# Side-chain replacements in an antibody Fv against an HTH HARE-type domain

The target is an HTH HARE-type domain-containing protein from Archaea.

Target sequence: MTTMPLRGSAFERIRDVVTEHGTGEPLTAREILCLLDESDAHEEFESTHEIATVLGRRAQAGDVTVIRSSPYRYEL

Starting Fv: VH: QVQLQESGPGLVKPSQTLSLTCSFSGFSLSTPSNSVGWIRQPSGKGLEWLAHIWSDGNTYYNPSLKSRLTISKDTSKNQVSLKITSVTAADTAVYFCAHSRVYQGIFKYWGQGTLVTVSS VL: DIQMTQSTSSLSASVGDRVTITCRASQSIDRALNWYQQKPGKAVKLLIYYARFLKSGVPSRFSGSGSGTDYTLTISSLQQEDFATYFCQQSYTNTATFGQGTKLEIK

Here is the predicted structure of the unmutated complex.
């Protein structure tokens, strides 16, 4: 039996990369994509839209803070 | 693991067309969000971006040189080519190719460069 | 077209010094600013991307900062291997533009 909790796995990889390589500041989806590309995790993430979708869903669950600037920034 | 290498003619006469080839490994232009760019550096001078081409075939050129530049790719050979028409001594430079990903315009990996001299 | 200006073309310093190199954009580039190092006879090397993120393998004495139009590269304690030319480059548009470079020389 194979379990693939897509949103949980994708979020955890984003969180791990941001925690290890971020600056502690809230980041845009573009900045997060750049960090993922450097960490070799980019293969699962092709666009800023995909990142924003994953993080927006986790923000509804209370796991991410969204700062509604232009563009949006995410605090993990 | 990503490697790029430039090749070119070494010496070109004024008014001729300069042709350069970038051969690369460790990535493919069949994979989305990859790009290759060309940058040159005259002796003792700064870096001047010339052009780049994306995996999807979109091309971008330095506006001041656009009329003389053509960039193209051969995806199956992992090669990108640049042609510069009507060369003059001002085109004497070291020519680099470099790799970027995810439409970022960040040149993460560079070739060692190839010198092209325009002289009669 | 976005112009990138490095107002200092050459800077002399000693090993152990704190060095700051500046770069100004002709318009706001929202931290889409990258720093490169070039040594004679060597490939160009990316140091800092998006104004402040350190590329893997680059020593922690290098750091970047800035926003809007004004950006800096700082070397906290200069080492012998850091004598090189440093370029900024904007990646805000699809038409990359480099600064003129700042050559860091031994005093």
């Amino acid at each position: 039996m194979t379990t693939m909790p897509l949103r949980g796995s994708a979020f955890e990889r984003i969180r791990d990369v941001v925690t290890e390589h971020g600056t502690g500041e809230p980041l845009t989806a573009r900045e997060i994509l750049c960090l993922l590309d450097e960490s070799d995790a980019h293969e699962e993430f092709e666009s800023t839209h995909e990142i924003a979708t994953v993080l927006g869903r986790r923000a509804q669950a209370g796991d991410v803070t969204v700062i509604r600037s232009s563009p949006y920034r995410y605090e993990l | 693991q990503v490697q790029l290498q430039e090749s070119g003619p070494g010496l070109v006469k004024p008014s001729q067309t300069l042709s350069l080839t970038c051969s690369f490994s460790g990535f493919s232009l069949s994979t989305p969000s990859n790009s290759v760019g060309w940058i040159r550096q005259p002796s003792g001078k700064g870096l001047e971006w010339l052009a780049h081409i994306w995996s999807d075939g979109n091309t971008y050129y330095n506006p001041s040189l656009k009329s003389r530049l053509t960039i193209s790719k051969d995806t199956s050979k992992n090669q990108v080519s640049l042609k510069i028409t009507s060369v003059t001594a001002a085109d004497t430079a070291v020519y680099f190719c470099a790799h970027s990903r995810v439409y970022q315009g960040i040149f993460k990996y560079w070739g060692q460069g190839t010198l092209v001299t325009v002289s009669s | 077209d976005i112009q990138m200006t490095q107002s200092t073309s050459s800077l002399s310093a000693s090993v152990g010094d704190r060095v700051t190199i500046t770069c100004r954009a002709s318009q706001s580039i929202d931290r889409a600013l990258n720093w490169y190092q070039q040594k004679p006879g060597k490939a160009v090397k990316l140091l800092i991307y998006y104004a402040r993120f350190l590329k893997s393998g680059v020593p922690s004495r290098f750091s970047g900062s800035g926003s809007g139009t004004d950006y800096t590269l700082t070397i906290s304690s200069l080492q012998q291997e850091d004598f090189a030319t440093y370029f900024c480059q904007q990646s805000y548009t699809n038409t990359a533009t480099f600064g003129q470079g700042t050559k860091l020389e031994i005093k």

Every structure and binding effect described here is computed, and none is measured.

## Step 1: H:K108N

Compared with the starting design, our first template, H:K108N is predicted to bind worse. (H: and L: mark the binder's heavy and light chains, each numbered sequentially.) The replacement trades a long, positive lysine in CDR-H3 for a short, neutral asparagine. Neither design can be placed reliably on the target, so contacts cannot explain the drop. H:Lys108 stays.

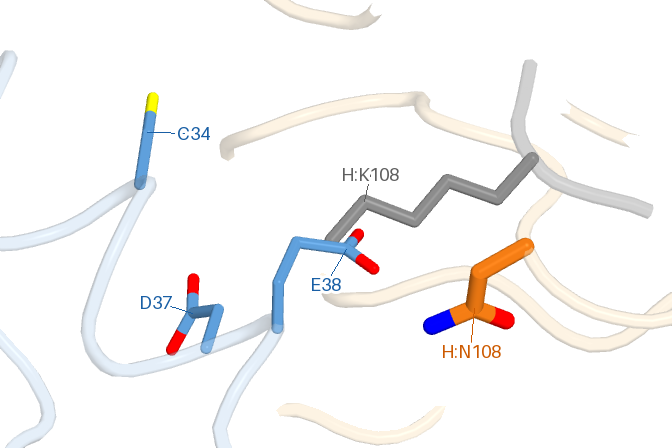
H:K108N, with the old side chain in gray, the new one in orange, and target Cys34, Asp37 and Glu38 in blue. Dashes in these pictures mark polar contacts in a single prediction; the description keeps to bonds found in a majority of the models.

## Step 2: L:R52Y

L:R52Y basically leaves predicted binding as it was. Going from arginine to tyrosine in CDR-L2 is a substantial chemical change, but with the binding geometry still uncertain, the tie says little about what this position prefers. The template keeps L:Arg52.

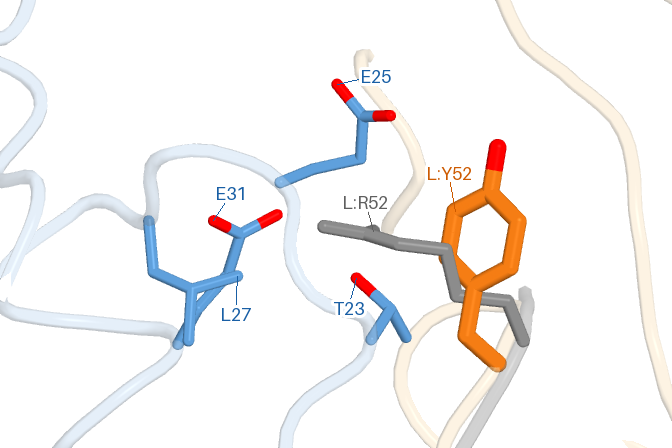
L:R52Y, shown with target Thr23, Glu25, Leu27 and Glu31.

## Step 3: L:Y50F

Per the model, L:Y50F probably boosts affinity for the target. With L:Tyr50 there is no dependable picture of the complex, whereas L:Phe50 rests against Arg30, Glu31 and Cys34 on a target helix.

The replacement removes only a hydroxyl from this CDR-L2 ring. Burying a hydroxyl without a hydrogen-bond partner is costly, which may be why the plain ring suits this patch better. The variant becomes the template.

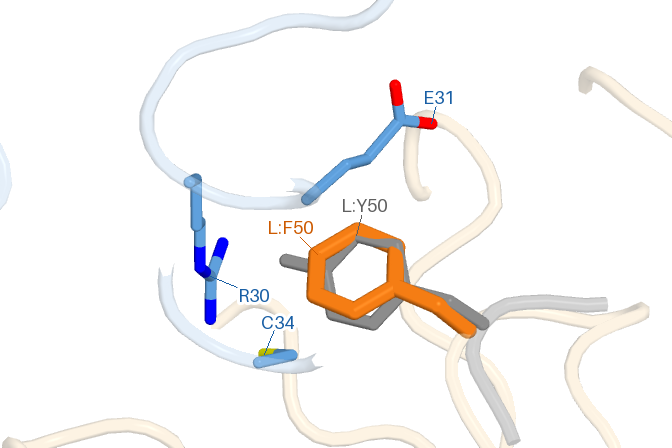
L:Y50F beside target Arg30, Glu31 and Cys34.

## Step 4: L:K55M

Modelled in complex with the target, L:K55M seems no different as a binder. In CDR-L2, L:Lys55 lies against target Glu38 and forms a salt bridge with it. Methionine keeps the touch but has no charge to offer. Elsewhere, H:Pro32 loses contact with target Glu46, and H:Gln104 gives up both its hydrogen bond to target Arg30 and its contact with Cys34.

A long, neutral side chain apparently serves about as well as lysine here. The template is unchanged.

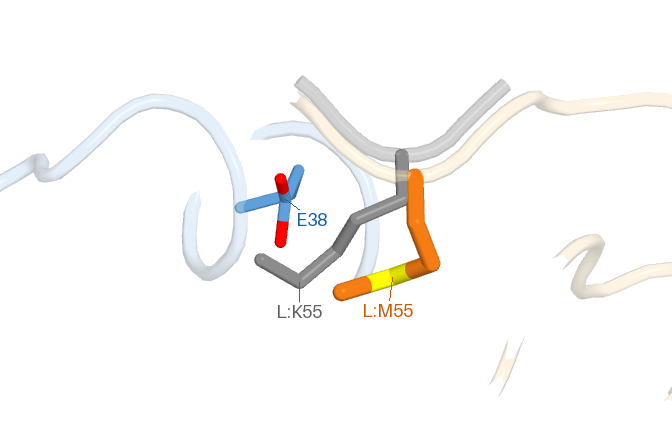
L:K55M next to target Glu38.

## Step 5: L:F50T

All told, L:F50T is expected to bind the target more weakly. The ring of L:Phe50 covers target Arg30, Glu31 and Cys34, and with threonine the Fv no longer settles into a clear position. A small, polar side chain probably cannot span that surface. Taken with the tyrosine result, this suggests a preference for a large, wholly nonpolar group. L:Phe50 is kept.

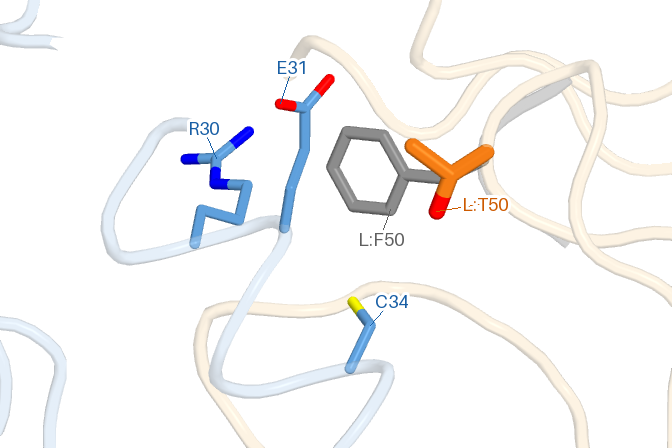
L:F50T with target Arg30, Glu31 and Cys34.

## Step 6: H:R101Q

Versus the template, H:R101Q is predicted to be by far the weaker binder. H:Arg101, in CDR-H3, presses against target Asp37, forms a salt bridge with it, and hydrogen-bonds to the backbone of target His42. The glutamine variant yields no trustworthy binding geometry.

Glutamine can still donate hydrogen bonds, but it is shorter and neutral, so the missing charge and reach are likely causes. The template retains arginine.

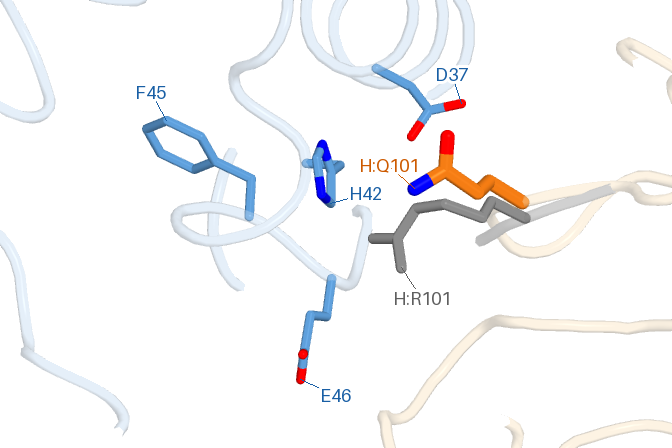
H:R101Q overlaid on the template's pose, with target Asp37, His42, Phe45 and Glu46.

## Step 7: L:K55G

When L:K55G is weighed against the template, its computed binding comes out worse. The salt bridge from L:Lys55 to target Glu38 disappears, and glycine only grazes that residue. H:Lys108 shifts too, leaving its salt bridge and backbone hydrogen bond with target Asp37 to lie against Glu38 and bond to that backbone instead. H:Gln104 loses its hydrogen bond to target Arg30.

Since neutral methionine is tolerated, lost bulk or added backbone flexibility is a likelier explanation than lost charge alone. The replacement is dropped.

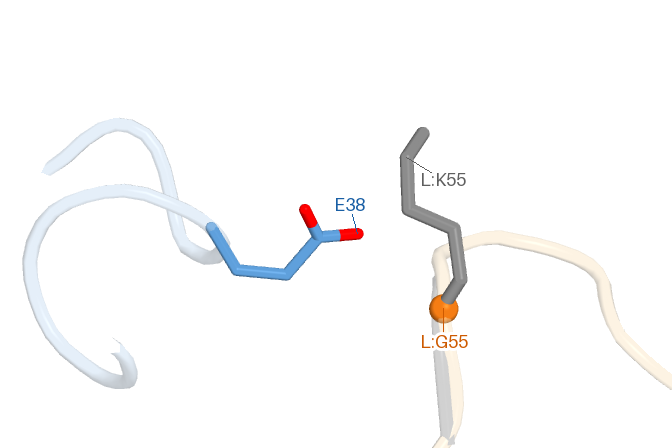
L:K55G and target Glu38.

## Step 8: L:K55R

What L:K55R does, basically, is boost predicted binding. Arginine preserves the salt bridge to target Glu38, though without lysine's close packing. Meanwhile H:Ile106 comes into contact with target Cys34, and the backbone of L:Ser91 loses a hydrogen bond to target Arg30.

Arginine supplies the length this position seems to need, and its flat guanidinium group may pair better with a carboxylate. The new H:Ile106 contact could also contribute. This variant is now the template.

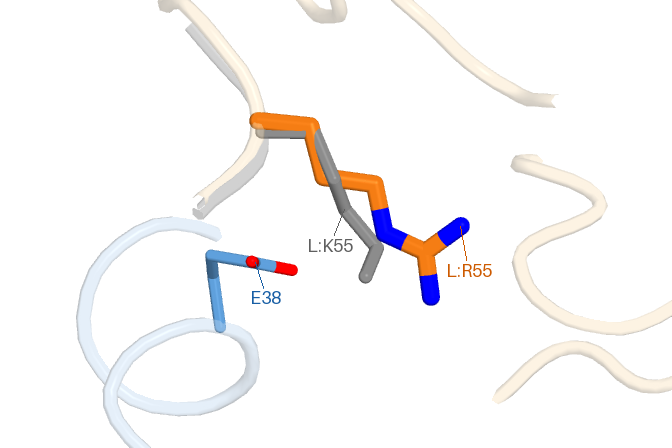
L:K55R alongside target Glu38.

## Step 9: H:S35G

According to the model, H:S35G probably does not alter affinity. Neither serine nor glycine makes lasting contact with the target from this CDR-H1 position, and the Fv appears to accommodate either small residue. H:Ser35 remains in the template.

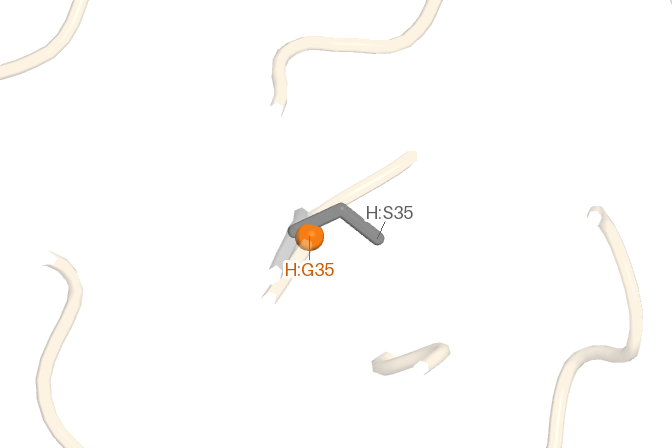
H:S35G, with no target residue near enough to draw.

## Step 10: H:R101Y

In the modelled complex, H:R101Y looks like a much weaker binder. The template's H:Arg101 lies against target Asp37 and His42 and makes a salt bridge to Asp37. With tyrosine, the placement of the Fv becomes uncertain.

Neither an aromatic ring nor glutamine's amide stands in for arginine, which strengthens the inference that the target's Asp37 calls for a positive partner here. H:Arg101 stays.

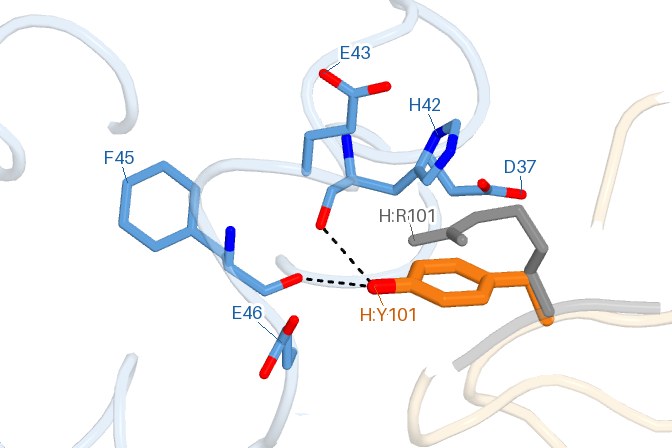
H:R101Y among target Asp37, His42, Glu43, Phe45 and Glu46.

## Step 11: H:V102I

Overall, H:V102I is computed to bind far more weakly. In CDR-H3, H:Val102 nestles against target Leu33 and Asp37 while its backbone hydrogen-bonds to target Arg30. Isoleucine keeps the packing and extends it to Cys34, but the hydrogen bond is gone. The backbone of L:Ser91 bonds to target Arg30 instead, while H:Ile106 parts from target Cys34 and L:Tyr49 from target Leu35.

One extra carbon seems to crowd a snug site and displace the neighbours. The template keeps valine.

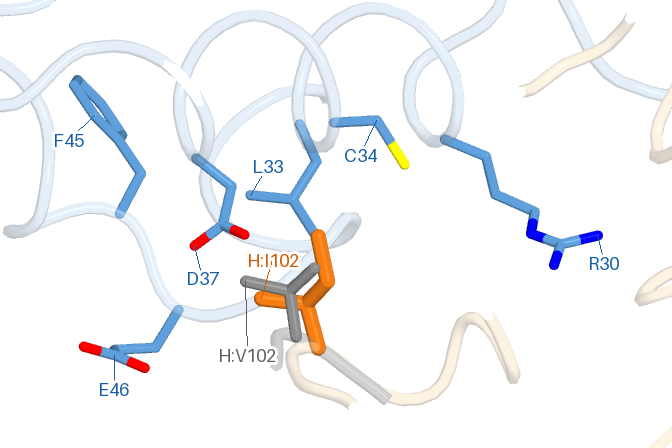
H:V102I with target Arg30, Leu33, Cys34, Asp37, Phe45 and Glu46.

## Step 12: H:G105I

Against the template, the prediction is that H:G105I is probably the stronger binder. Neither residue touches the target consistently, so the contacts do not explain the gain. One possibility is that exchanging flexible glycine for branched isoleucine steadies CDR-H3 between H:Gln104 and H:Ile106, which do meet the target. H:Ile105 is carried forward in the new template.

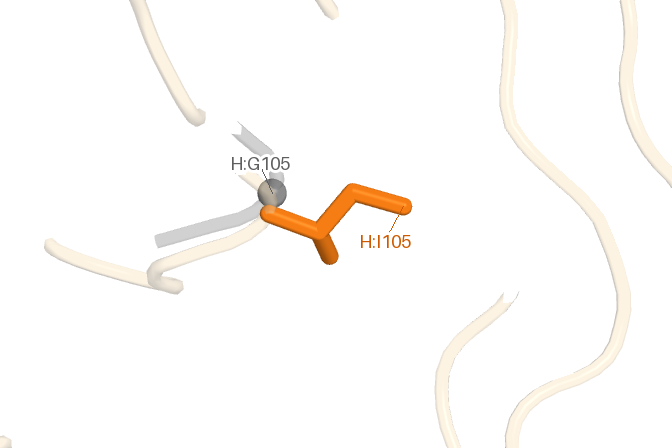
H:G105I, where no target residue lies close enough to be shown.

## Step 13: L:R52W

Set beside the template, L:R52W is judged worse in predicted binding. L:Arg52 forms salt bridges with target Glu25 and Glu31, whereas tryptophan leans on Thr23 and Glu25 in a target loop. In CDR-L1, L:Arg31 switches its salt bridge from target Glu25 to Glu31 and ends up near the like-charged target Arg73.

Aromatic packing seems a poor exchange for charge pairing on this acidic patch. Tyrosine made little difference in step 2, but that template had no defined geometry, so the penalty may depend on the surrounding design or on tryptophan's bulk. L:Arg52 is retained.

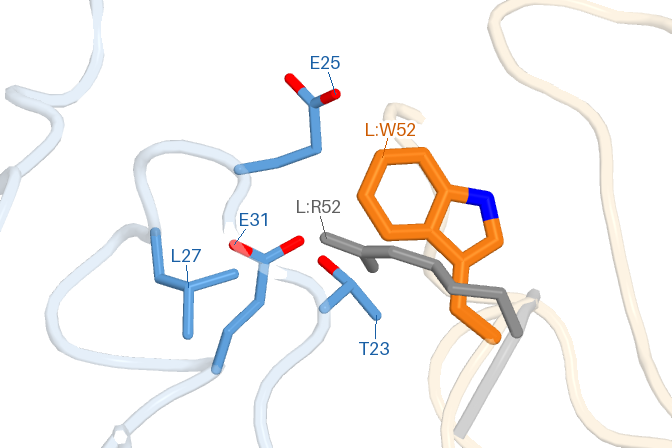
L:R52W near target Thr23, Glu25, Leu27 and Glu31.

## Step 14: H:F107Y

In essence, H:F107Y reduces modelled binding. This CDR-H3 position has no persistent target contact with either ring, so the interface offers no direct explanation. The added hydroxyl might disturb the packing that supports the loop within the Fv. H:Phe107 stays.

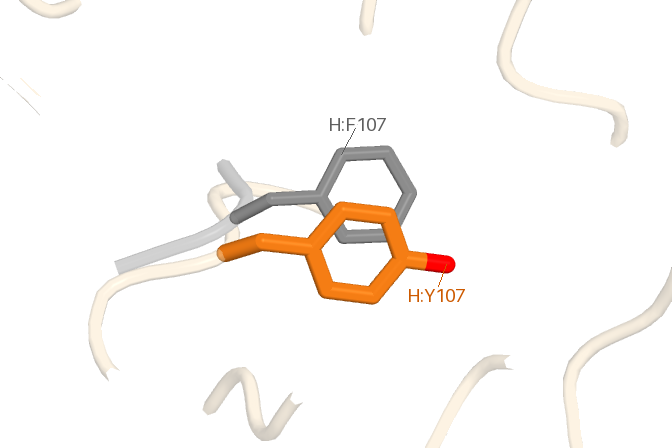
H:F107Y, with the target too distant for any residue to be drawn.

## Step 15: H:I106V

Per the model, H:I106V probably lowers affinity by a wide margin. H:Ile106 reaches from CDR-H3 to target Cys34, a contact that valine, one carbon shorter, does not sustain. The backbone hydrogen bond from H:Val102 to target Arg30 also goes.

H:Arg101 gains a salt bridge to target Asp40 and H:Val102 now meets target His42, but these apparently fail to compensate. The pattern suggests that the loop slips when isoleucine no longer props it up. The replacement is not kept.

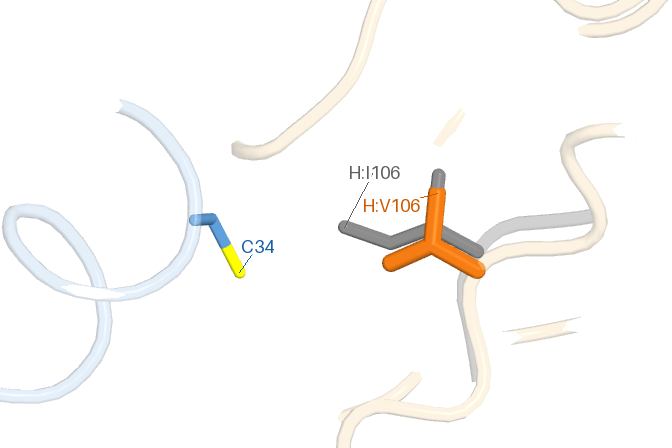
H:I106V beside target Cys34.

## Step 16: H:Y103N

Modelled with the target, H:Y103N appears to be a far weaker binder. Tyrosine and asparagine both merely brush target Arg30, so the telling changes lie elsewhere. H:Gln104 and the backbone of H:Val102 lose their hydrogen bonds to that arginine, and L:Arg31 comes close to the positive charge of target Arg73.

The tyrosine ring may hold its CDR-H3 neighbours in position despite making little contact itself. The template keeps H:Tyr103.

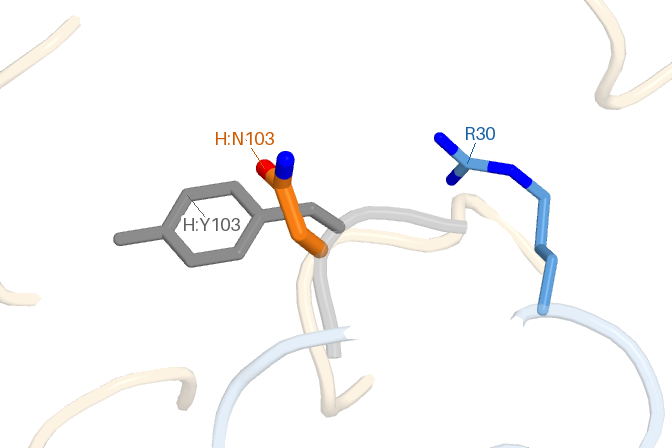
H:Y103N with target Arg30.

## The final design

The best design in the series combines L:Y50F, L:K55R and H:G105I. It is predicted to bind far better than the start, with moderate confidence in the modelled interface.

Final Fv: VH: QVQLQESGPGLVKPSQTLSLTCSFSGFSLSTPSNSVGWIRQPSGKGLEWLAHIWSDGNTYYNPSLKSRLTISKDTSKNQVSLKITSVTAADTAVYFCAHSRVYQIIFKYWGQGTLVTVSS VL: DIQMTQSTSSLSASVGDRVTITCRASQSIDRALNWYQQKPGKAVKLLIYFARFLRSGVPSRFSGSGSGTDYTLTISSLQQEDFATYFCQQSYTNTATFGQGTKLEIK

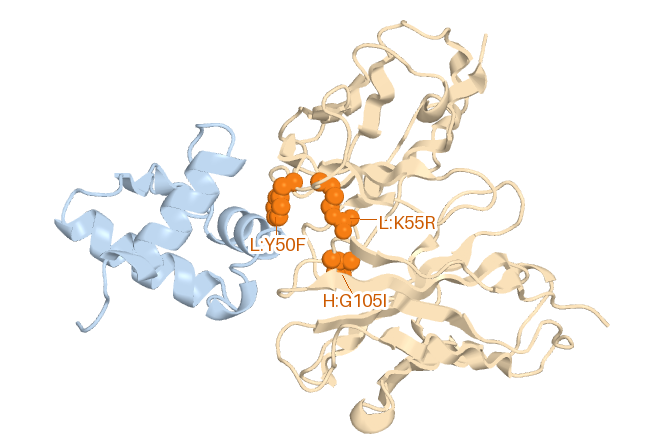
The whole final complex, with the target in pale blue, the binder in pale orange, and the side chains from L:Y50F, L:K55R and H:G105I as orange spheres.

## What this target wants from a binder

The predictions favor positive side chains facing the target's acidic residues. H:Arg101 pairs with target Asp37, and both neutral replacements fare far worse. H:Lys108 bridges to target Asp37 and Glu38, L:Arg52 to target Glu25 and Glu31, and L:Arg31 to target Glu25. Light-chain position 55, opposite target Glu38, seems to need length, with arginine the best of those tried. The charges are reversed where L:Asp30 meets target Arg73, a pairing no step tests.

Around the target's Cys34, the models favor closely fitted nonpolar groups: a plain ring at L:Phe50, valine at H:Val102 and isoleucine at H:Ile106. L:Phe53 and the framework residue L:Tyr49 extend this cover to target Leu35, while H:Gln104 and the H:Val102 backbone hydrogen-bond to target Arg30. H:Tyr103, H:Ile105 and H:Phe107 are also preferred despite little or no contact, perhaps because they shape CDR-H3.

The predictions argue against removing the charge at H:Arg101, trimming L:Arg55 to glycine, placing tryptophan at L:Arg52, or adding a hydroxyl to L:Phe50 or H:Phe107. They also advise against treating valine and isoleucine as interchangeable: at H:Val102 and H:Ile106, a single carbon is enough to cause a large loss in expected binding.